Target, phosphoglycerate mutase from Cyanobacterium: MWIVRHGNRHDFVYPEWFNYAEKKYDPPLSEDGIIQAKAVAKRLEKEPIKHIFCSPFLRAIETAYPIAIALNLPIKIESGLGEWHNNDWMETKPLTQYPDNLEKKYLDVINLDYQPQIYPPYPETLEEIYQRTAQTTKILTNYHNPLIVGHSVAIQGMIKALLENEYQPITIPLCSLSKLRYIDDKWQWELKADTSHLSHLPPPIIAH

Starting antibody Fv: VH: EVQLVESGGGLIQPGGSLRLSCAASGLTINTDAMSWVRQAPGKGLEWVSVIKESGKTYYADSVKGRFTISRDNSKNTLYLQMNSLRAEDTAVYYCARPYGNHLSWGQGTLVTVSS VL: DIQMTQSPSSLSASVGDRVTITCQASQDIVDLLNWYQQKPGKAPKLLIYDASTLQTGVPSRFSGSGSGTDFTFTISSLQPEDIATYYCQQGPSYPWTFGQGTRLEIK

The two are predicted to dock like this:
Amino acid sequence: MWIVRHGNRHDFVYPEWFNYAEKKYDPPLSEDGIIQAKAVAKRLEKEPIKHIFCSPFLRAIETAYPIAIALNLPIKIESGLGEWHNNDWMETKPLTQYPDNLEKKYLDVINLDYQPQIYPPYPETLEEIYQRTAQTTKILTNYHNPLIVGHSVAIQGMIKALLENEYQPITIPLCSLSKLRYIDDKWQWELKADTSHLSHLPPPIIAH
Amino acid sequence: EVQLVESGGGLIQPGGSLRLSCAASGLTINTDAMSWVRQAPGKGLEWVSVIKESGKTYYADSVKGRFTISRDNSKNTLYLQMNSLRAEDTAVYYCARPYGNHLSWGQGTLVTVSS
Amino acid sequence: DIQMTQSPSSLSASVGDRVTITCQASQDIVDLLNWYQQKPGKAPKLLIYDASTLQTGVPSRFSGSGSGTDFTFTISSLQPEDIATYYCQQGPSYPWTFGQGTRLEIK
Repeated sequence: MWIVRHGNRHDFVYPEWFNYAEKKYDPPLSEDGIIQAKAVAKRLEKEPIKHIFCSPFLRAIETAYPIAIALNLPIKIESGLGEWHNNDWMETKPLTQYPDNLEKKYLDVINLDYQPQIYPPYPETLEEIYQRTAQTTKILTNYHNPLIVGHSVAIQGMIKALLENEYQPITIPLCSLSKLRYIDDKWQWELKADTSHLSHLPPPIIAH
Repeated sequence: EVQLVESGGGLIQPGGSLRLSCAASGLTINTDAMSWVRQAPGKGLEWVSVIKESGKTYYADSVKGRFTISRDNSKNTLYLQMNSLRAEDTAVYYCARPYGNHLSWGQGTLVTVSS
Repeated sequence: DIQMTQSPSSLSASVGDRVTITCQASQDIVDLLNWYQQKPGKAPKLLIYDASTLQTGVPSRFSGSGSGTDFTFTISSLQPEDIATYYCQQGPSYPWTFGQGTRLEIK
């Protein structure tokens, strides 16, 4: 199982974006976030990935897009991979550009016949996001060689579900790549939040 | 460029009242939450209050019932009404904007409560 | 409320030394911990976002790591301009709480 955190966000680079955003909890990638997404796509282009699952949030879809092109695979949108419904961060249930307002180029790579299996409640406690990402993980591990594109806290919950008693929290950087393999009746790390595909790039722009 | 400029600090006796203001530029003050954070002289940072985009307000236990956070969207200004002031309220008060889980800060305004 | 325990409360080191500051949360905060630098008479400045991500313009000698409840802030080679007080801050929930601070001085 390959796991990618989305790239850098437009609102991190341009905070004034909140003054005019229609869907303020669904920022797109920043320009450097798009470069990060292309870098991870190049790193993954020769991997034996058979399925791409993605959060419905635009920043995750935009991160998955170059990966989907490189692998010639459709994107399956799974709402169980969505951002933490933390009501201290997002005062209302977040609205996303997907499906009704998403650009055609992204819709053309999405498998619209795939139906999300897990629908996160709003709001969610930390325990509740851990619980829904554990359920999501159980479903997605039934697929051979899946790639997951998601968010820091949701990814942490998935890793926690995979590793069980061997779980130790780790930092999940922007556009980092993790890989876990099922060996000897348990999931084990093969790659741990690696950013080596980003090492030739400037640091992400965070303008605050 | 986002700027937050606090004003209204000064010297006040215990039991008195002050209203702090925070003028914002480069952002519309009601598009996200706004916070007050204070720092007593030689001490650490203490979160005081937040007003959410919805207008819901939250307070630290140390100020609950005495302080009121508010905003005037037509003036793009955040306020902190401080009543029944105590010596322990002596601090620099910072206006801060949350970005997700972290803060962007103003320069602060000093409130001194002494007899 | 989530309590943040920061250690040490003060630290004295020489230019070029490796400096380490720790922060412990009273409950799981994932990697949602921020580090601020505050110089005398100035507002706090965000250095590190979500445990490890450097704010733009922050020198690469600053780094952060950790997740769950235990977090580390490191200056790989202390410089004279790094004299400040450093604070950690938890971000998952209100009220947002800070560590008590670490005052860093040059020997």

At the starting site, the heavy chain met target P15, F18, N19 and K24, and the loop bearing N87, D88 and E91. The light chain lay against target W84, W89, L126, Y130, S152, V153 and I206. Numbering is sequential along each chain, and binder residues are marked heavy or light. Nothing was measured: all structures and binding outcomes were model predictions.

## Round 1

Heavy K52R/Y99H raised predicted binding and became the working design. In CDR-H2, arginine gave up lysine's salt bridge to target D88 but hydrogen-bonded to the backbones of both N87 and D88, as its multiple donors allow. In CDR-H3, histidine traded packing against target F18 and H208 for F12, A207 and a bond to the D11 backbone. Either substitution could have been responsible.

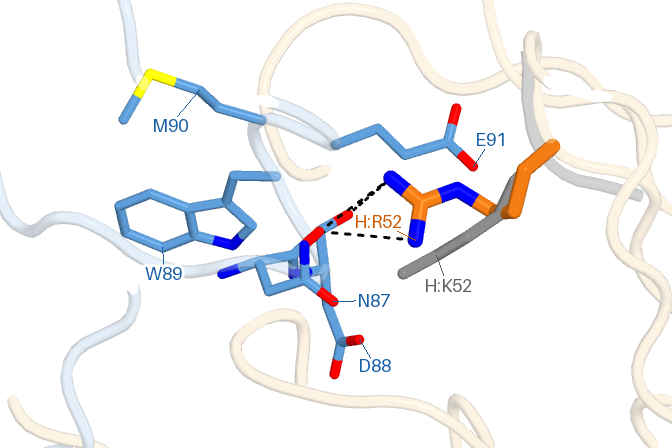
Heavy K52R beside target N87, D88 and E91, with the old side chain gray, the new one orange and target residues blue. Only one of the repeated predictions is pictured each time, with dashes for its possible hydrogen bonds; the text follows the consensus of the predictions, so the two can differ.

## Round 2

Heavy D32Y/R97P with light P92A/Y94L outperformed the working design in predicted binding and replaced it. In CDR-H1, where aspartate had only grazed the target, heavy Y32 rested on F18 and bonded to the P15 backbone. Heavy P97 made no lasting contact. In CDR-L3, light A92 and L94 kept their backbone bonds to target N86 and D88, although A92 lost W84. The new aromatic contact was a plausible but unisolated contributor.

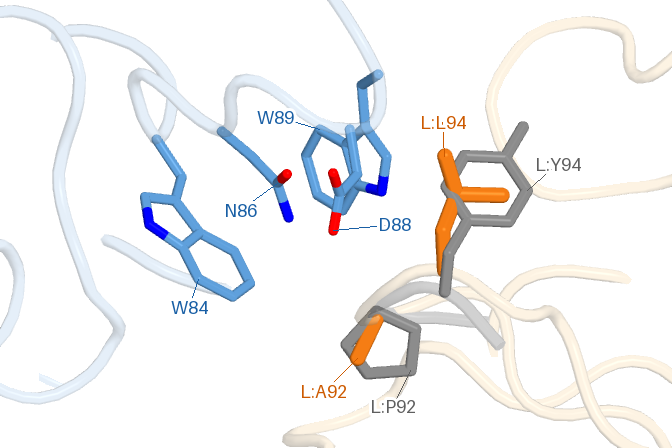
Light P92A/Y94L beside target W84, N86, D88 and W89.

## Round 3

With heavy R52I and light D31L, predicted target engagement fell sharply, and the pair was discarded. Heavy R52 had hydrogen-bonded to the target N87 backbone, and light D31, in CDR-L1, to S152. Neither aliphatic replacement could form such side-chain bonds, but the model found no reliable pose, leaving the cause uncertain.

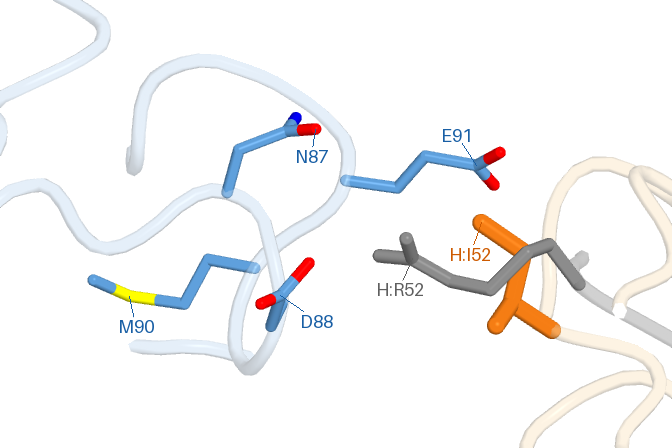
Heavy R52I, laid onto the earlier design's pose, beside target N87, D88 and E91.

## Round 4

According to the model, heavy S54D with light D50E likely left binding unchanged, so the working design stood. Light E50, in CDR-L2, preserved the salt bridge to target R5. Heavy D54 lost serine's hydrogen bonds to target E91 and put a like charge beside it, a cost perhaps offset by a new salt bridge from heavy R52 to E91.

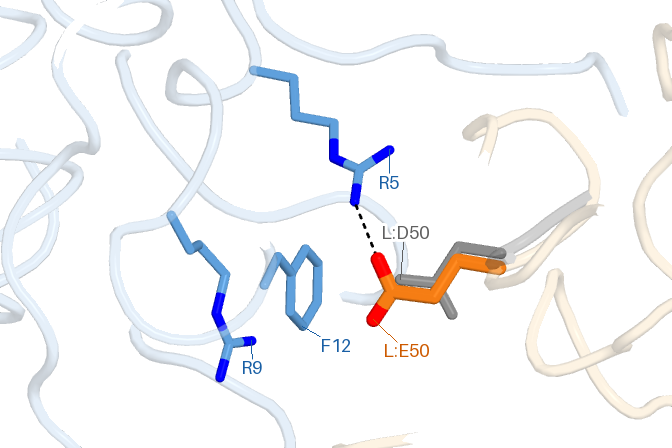
Light D50E beside target R5, R9 and F12.

## Round 5

The heavy Y32L/R52I variant was predicted to grip the target far less tightly and was dropped. Heavy L32 still touched target F18 but lost the bond to P15. Heavy I52 lay against target E91 without bonding to N87. This second large loss involving R52I suggested that the acidic loop needed a polar partner.

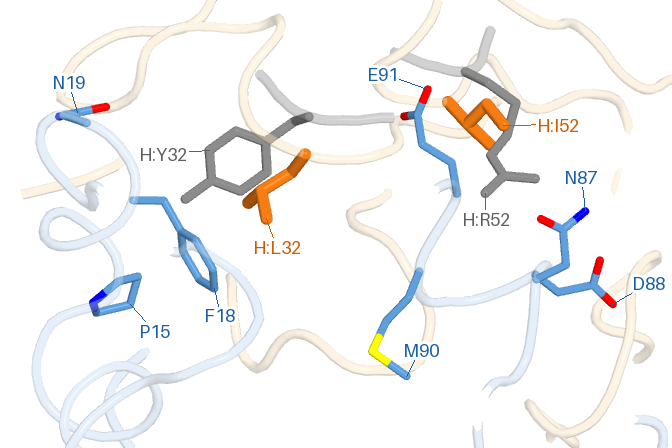
Heavy Y32L/R52I beside target P15, F18, N87, D88 and E91.

## Round 6

Heavy Y32G with light L94Y moved predicted binding in neither direction and was not kept. Light Y94 engaged target D88 as leucine had. Glycine gave up the contacts with target P15 and F18, while heavy R52 gained bonds to N87 and E91. The tyrosine at heavy 32 thus appeared dispensable here, pointing further to R52I in round 5.

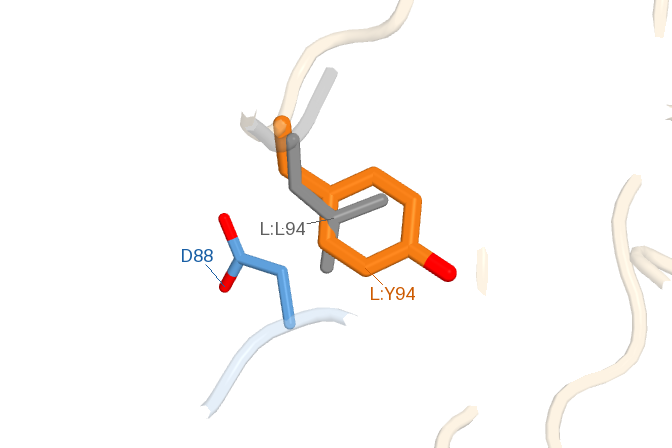
Light L94Y beside target D88.

## Round 7

Heavy H99R/N101W with light D31S/A92Q underperformed the working design in predicted binding and was rejected. Heavy H99 had by now no stable contact, and arginine made none. Heavy W101 reached target F18, light S31 bonded to Q156 as well as S152, and light Q92 added packing against W84. These added contacts did not explain the decline.

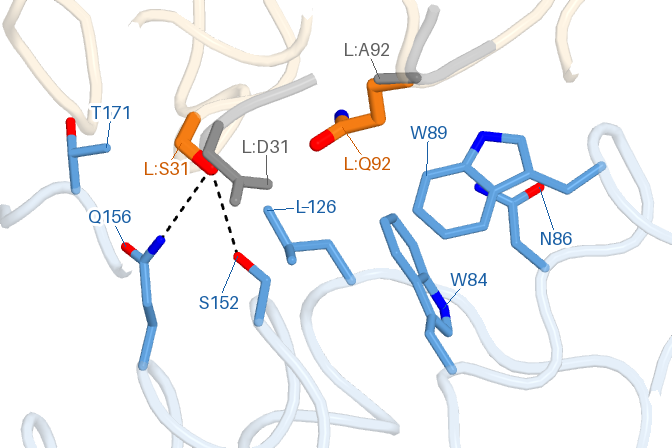
Light D31S/A92Q beside target W84, N86, S152 and Q156.

## Round 8

For heavy H99Y with light D28V, modelled engagement was comparable, and the working design was retained. Neither residue at heavy 99 held a consistent contact. Light V28 stayed against target L126 but could not reproduce aspartate's hydrogen bond to Y130, which therefore seemed expendable.

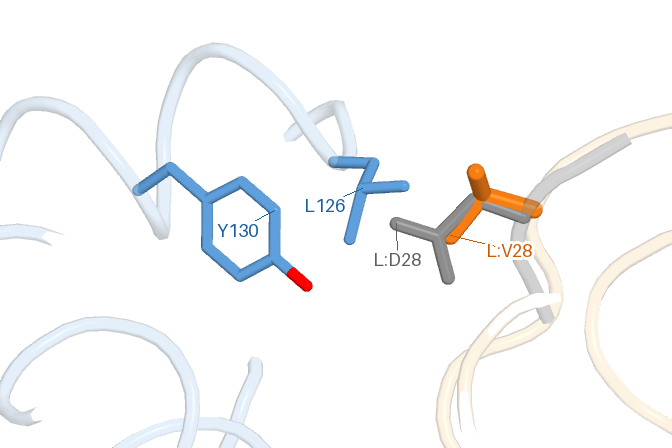
Light D28V beside target L126 and Y130.

## Round 9

The model indicated that heavy G26R with light A92V likely had no effect on binding, and neither was adopted. Both positions bonded through backbone, heavy 26 to target N19 and light 92 to N86, and both bonds survived. Valine added a nonpolar contact with target W84, without evident benefit.

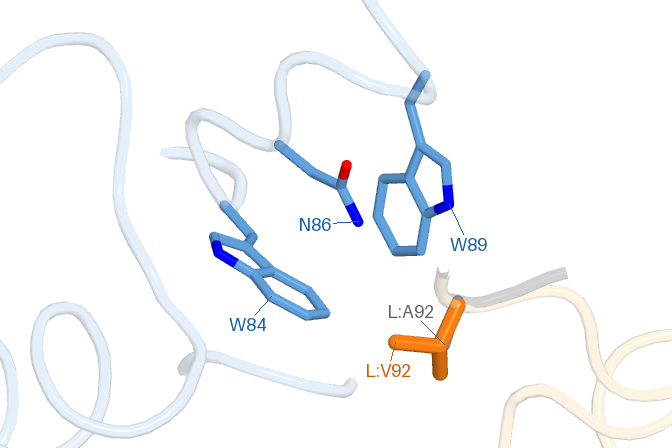
Light A92V beside target W84, N86 and W89.

## Round 10

The form carrying heavy G26Q and light V30M was predicted to hold the target less tightly and was set aside. Heavy Q26 kept the backbone bond to target N19. Light M30 retained target L126 and V153 and reached W84 and Y130, but lost Q156; the light D50 bridge to R5 also disappeared. Since heavy 26 had accepted arginine, the longer methionine was the likelier cause, perhaps fitting less well than compact valine.

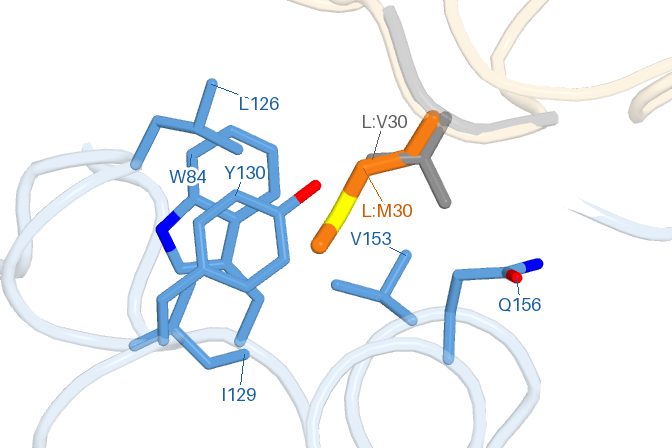
Light V30M beside target W84, L126, Y130, V153 and Q156.

## Round 11

Heavy R52K with light A92P, both reversions, lowered predicted binding and was not carried forward. Lysine bonded to the backbone of target D88 instead of N87. Proline touched target W89 but lost the N86 bond, and neighboring light G91 and L94 lost their backbone bonds to W89 and D88. Either substitution may have loosened the hold on this loop.

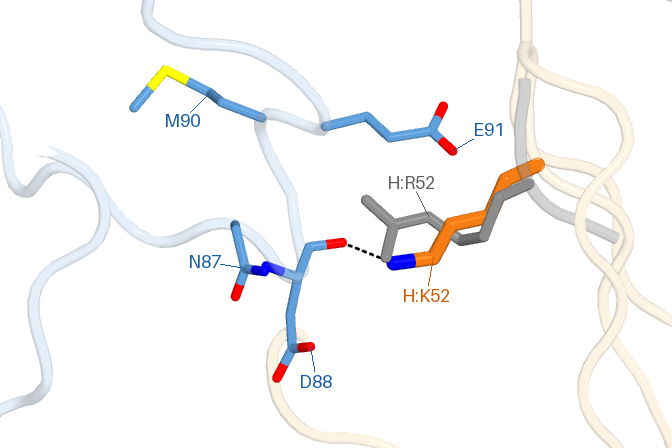
Heavy R52K beside target N87, D88 and E91.

## Round 12

Light D31E/L32Y fell short of the working design in predicted binding and was discarded. Light E31 kept the bond to target S152 and formed a salt bridge to R5, while light D50 lost its own. Light Y32 retained target W84 and W89 and added V153 and S152. The larger side chains may have crowded CDR-L1 or competed with light D50 for its partner.

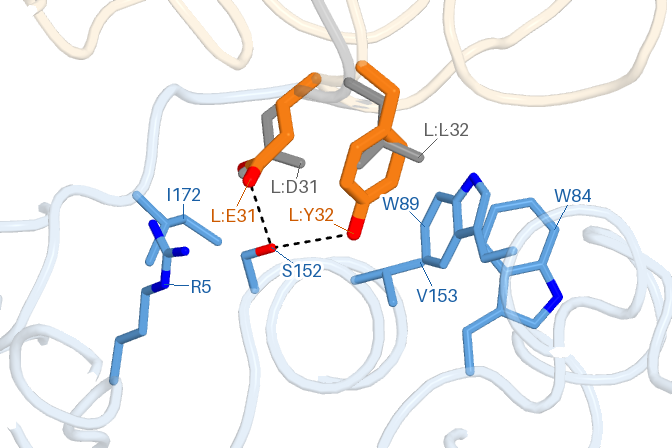
Light D31E/L32Y beside target R5, W84, W89, S152 and V153.

## Round 13

Heavy H99V with light T56V gave similar computed engagement, leaving the working design in place. Heavy V99 only brushed target D11, F12, P15 and F18, where histidine had lacked a stable contact. Light V56, shaped much like threonine, still lay against target I206, suggesting that the hydroxyl mattered little.

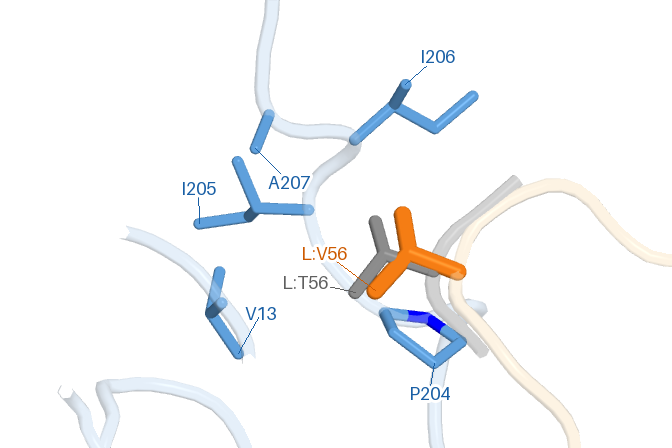
Light T56V beside target V13 and I206.

## Round 14

By the model's estimate, heavy T31S with light T56M left binding about the same, and neither was kept. Heavy 31 was at the fringe of target F18 with either residue. Light M56 moved from target I206 to V13, apparently exchanging one hydrophobic contact for an equivalent one.

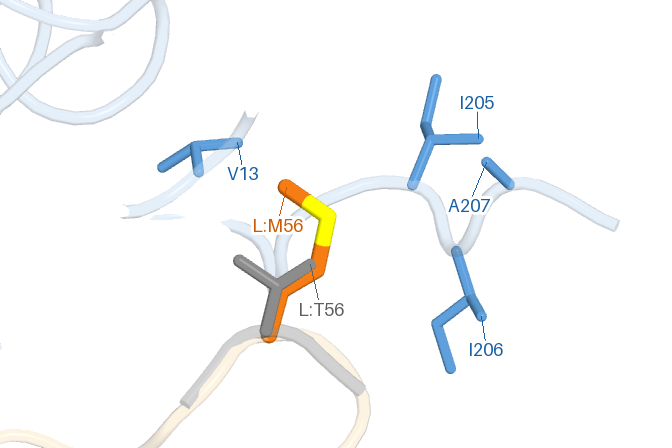
Light T56M beside target V13 and I206.

## Round 15

The heavy Y32R/H102V variant was predicted to grip the target more tightly and became the working design. Heavy R32 still lay against target F18, an arrangement that can allow a cation–π interaction, and hydrogen-bonded to N19 instead of P15. Heavy V102 largely withdrew from target F12, while heavy R52 gained contacts with N87. Arginine's combination of packing and bonding may have helped, although the substitutions were not separated.

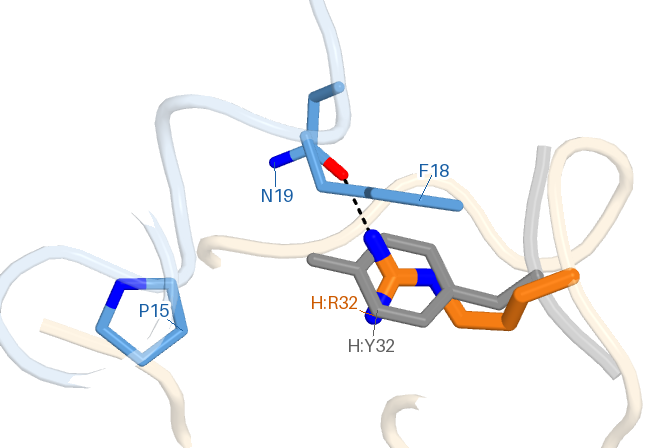
Heavy Y32R beside target P15, F18 and N19.

## Round 16

Heavy R32Y/R52K/E53A with light L32P reduced predicted binding and was rejected. Heavy Y32 kept target F18 but lost N19. Heavy K52 lost the N87 backbone bond and the E91 salt bridge, and heavy A53 lost the bridge to K24. Light P32 kept target W89 but not W84. Any of these losses could have contributed.

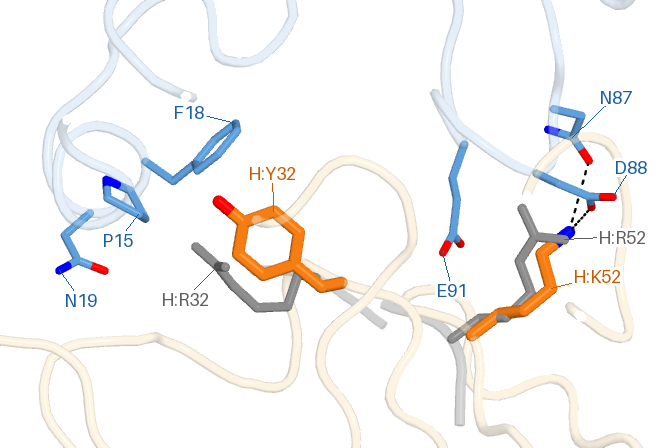
Heavy R32Y/R52K beside target F18, N19, N87, D88 and E91.

## Final design and target preferences

The best design, from round 15, carried heavy D32R/K52R/R97P/Y99H/H102V and light P92A/Y94L. It had a confidently modelled interface and far better predicted binding than the start.

Final sequence: VH: EVQLVESGGGLIQPGGSLRLSCAASGLTINTRAMSWVRQAPGKGLEWVSVIRESGKTYYADSVKGRFTISRDNSKNTLYLQMNSLRAEDTAVYYCAPPHGNVLSWGQGTLVTVSS VL: DIQMTQSPSSLSASVGDRVTITCQASQDIVDLLNWYQQKPGKAPKLLIYDASTLQTGVPSRFSGSGSGTDFTFTISSLQPEDIATYYCQQGASLPWTFGQGTRLEIK

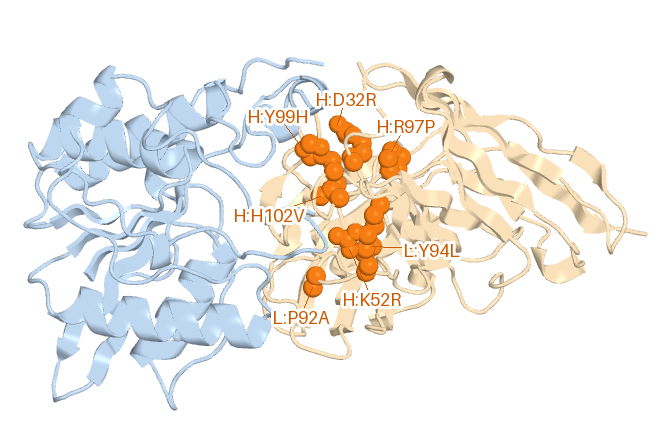
The final complex, with the target pale blue, the binder pale orange and side chains differing from the start as orange spheres.

Because substitutions always came in groups, preferences at single positions remained inferences. The predictions most consistently favored arginine at heavy 52, bonding to target N87 and bridging D88 and E91. Every variant that replaced it lost ground, most severely with isoleucine. They also favored arginine at heavy 32, against target F18 and N19, and a small nonpolar residue at light 92, with the CDR-L3 backbone bonded to N86, D88 and W89.

In CDR-L1, the predictions favored compact hydrophobic side chains at light 30 and 32, facing target L126, V153, W84 and W89, and aspartate at light 31 for S152. An acid at light 50 paired with target R5. Heavy 31 and 99 and light 28, 56 and 94 tolerated some variation. The predictions argued against aliphatic residues at heavy 52, enlarging light 30–32, and adding bulk merely to gain contacts.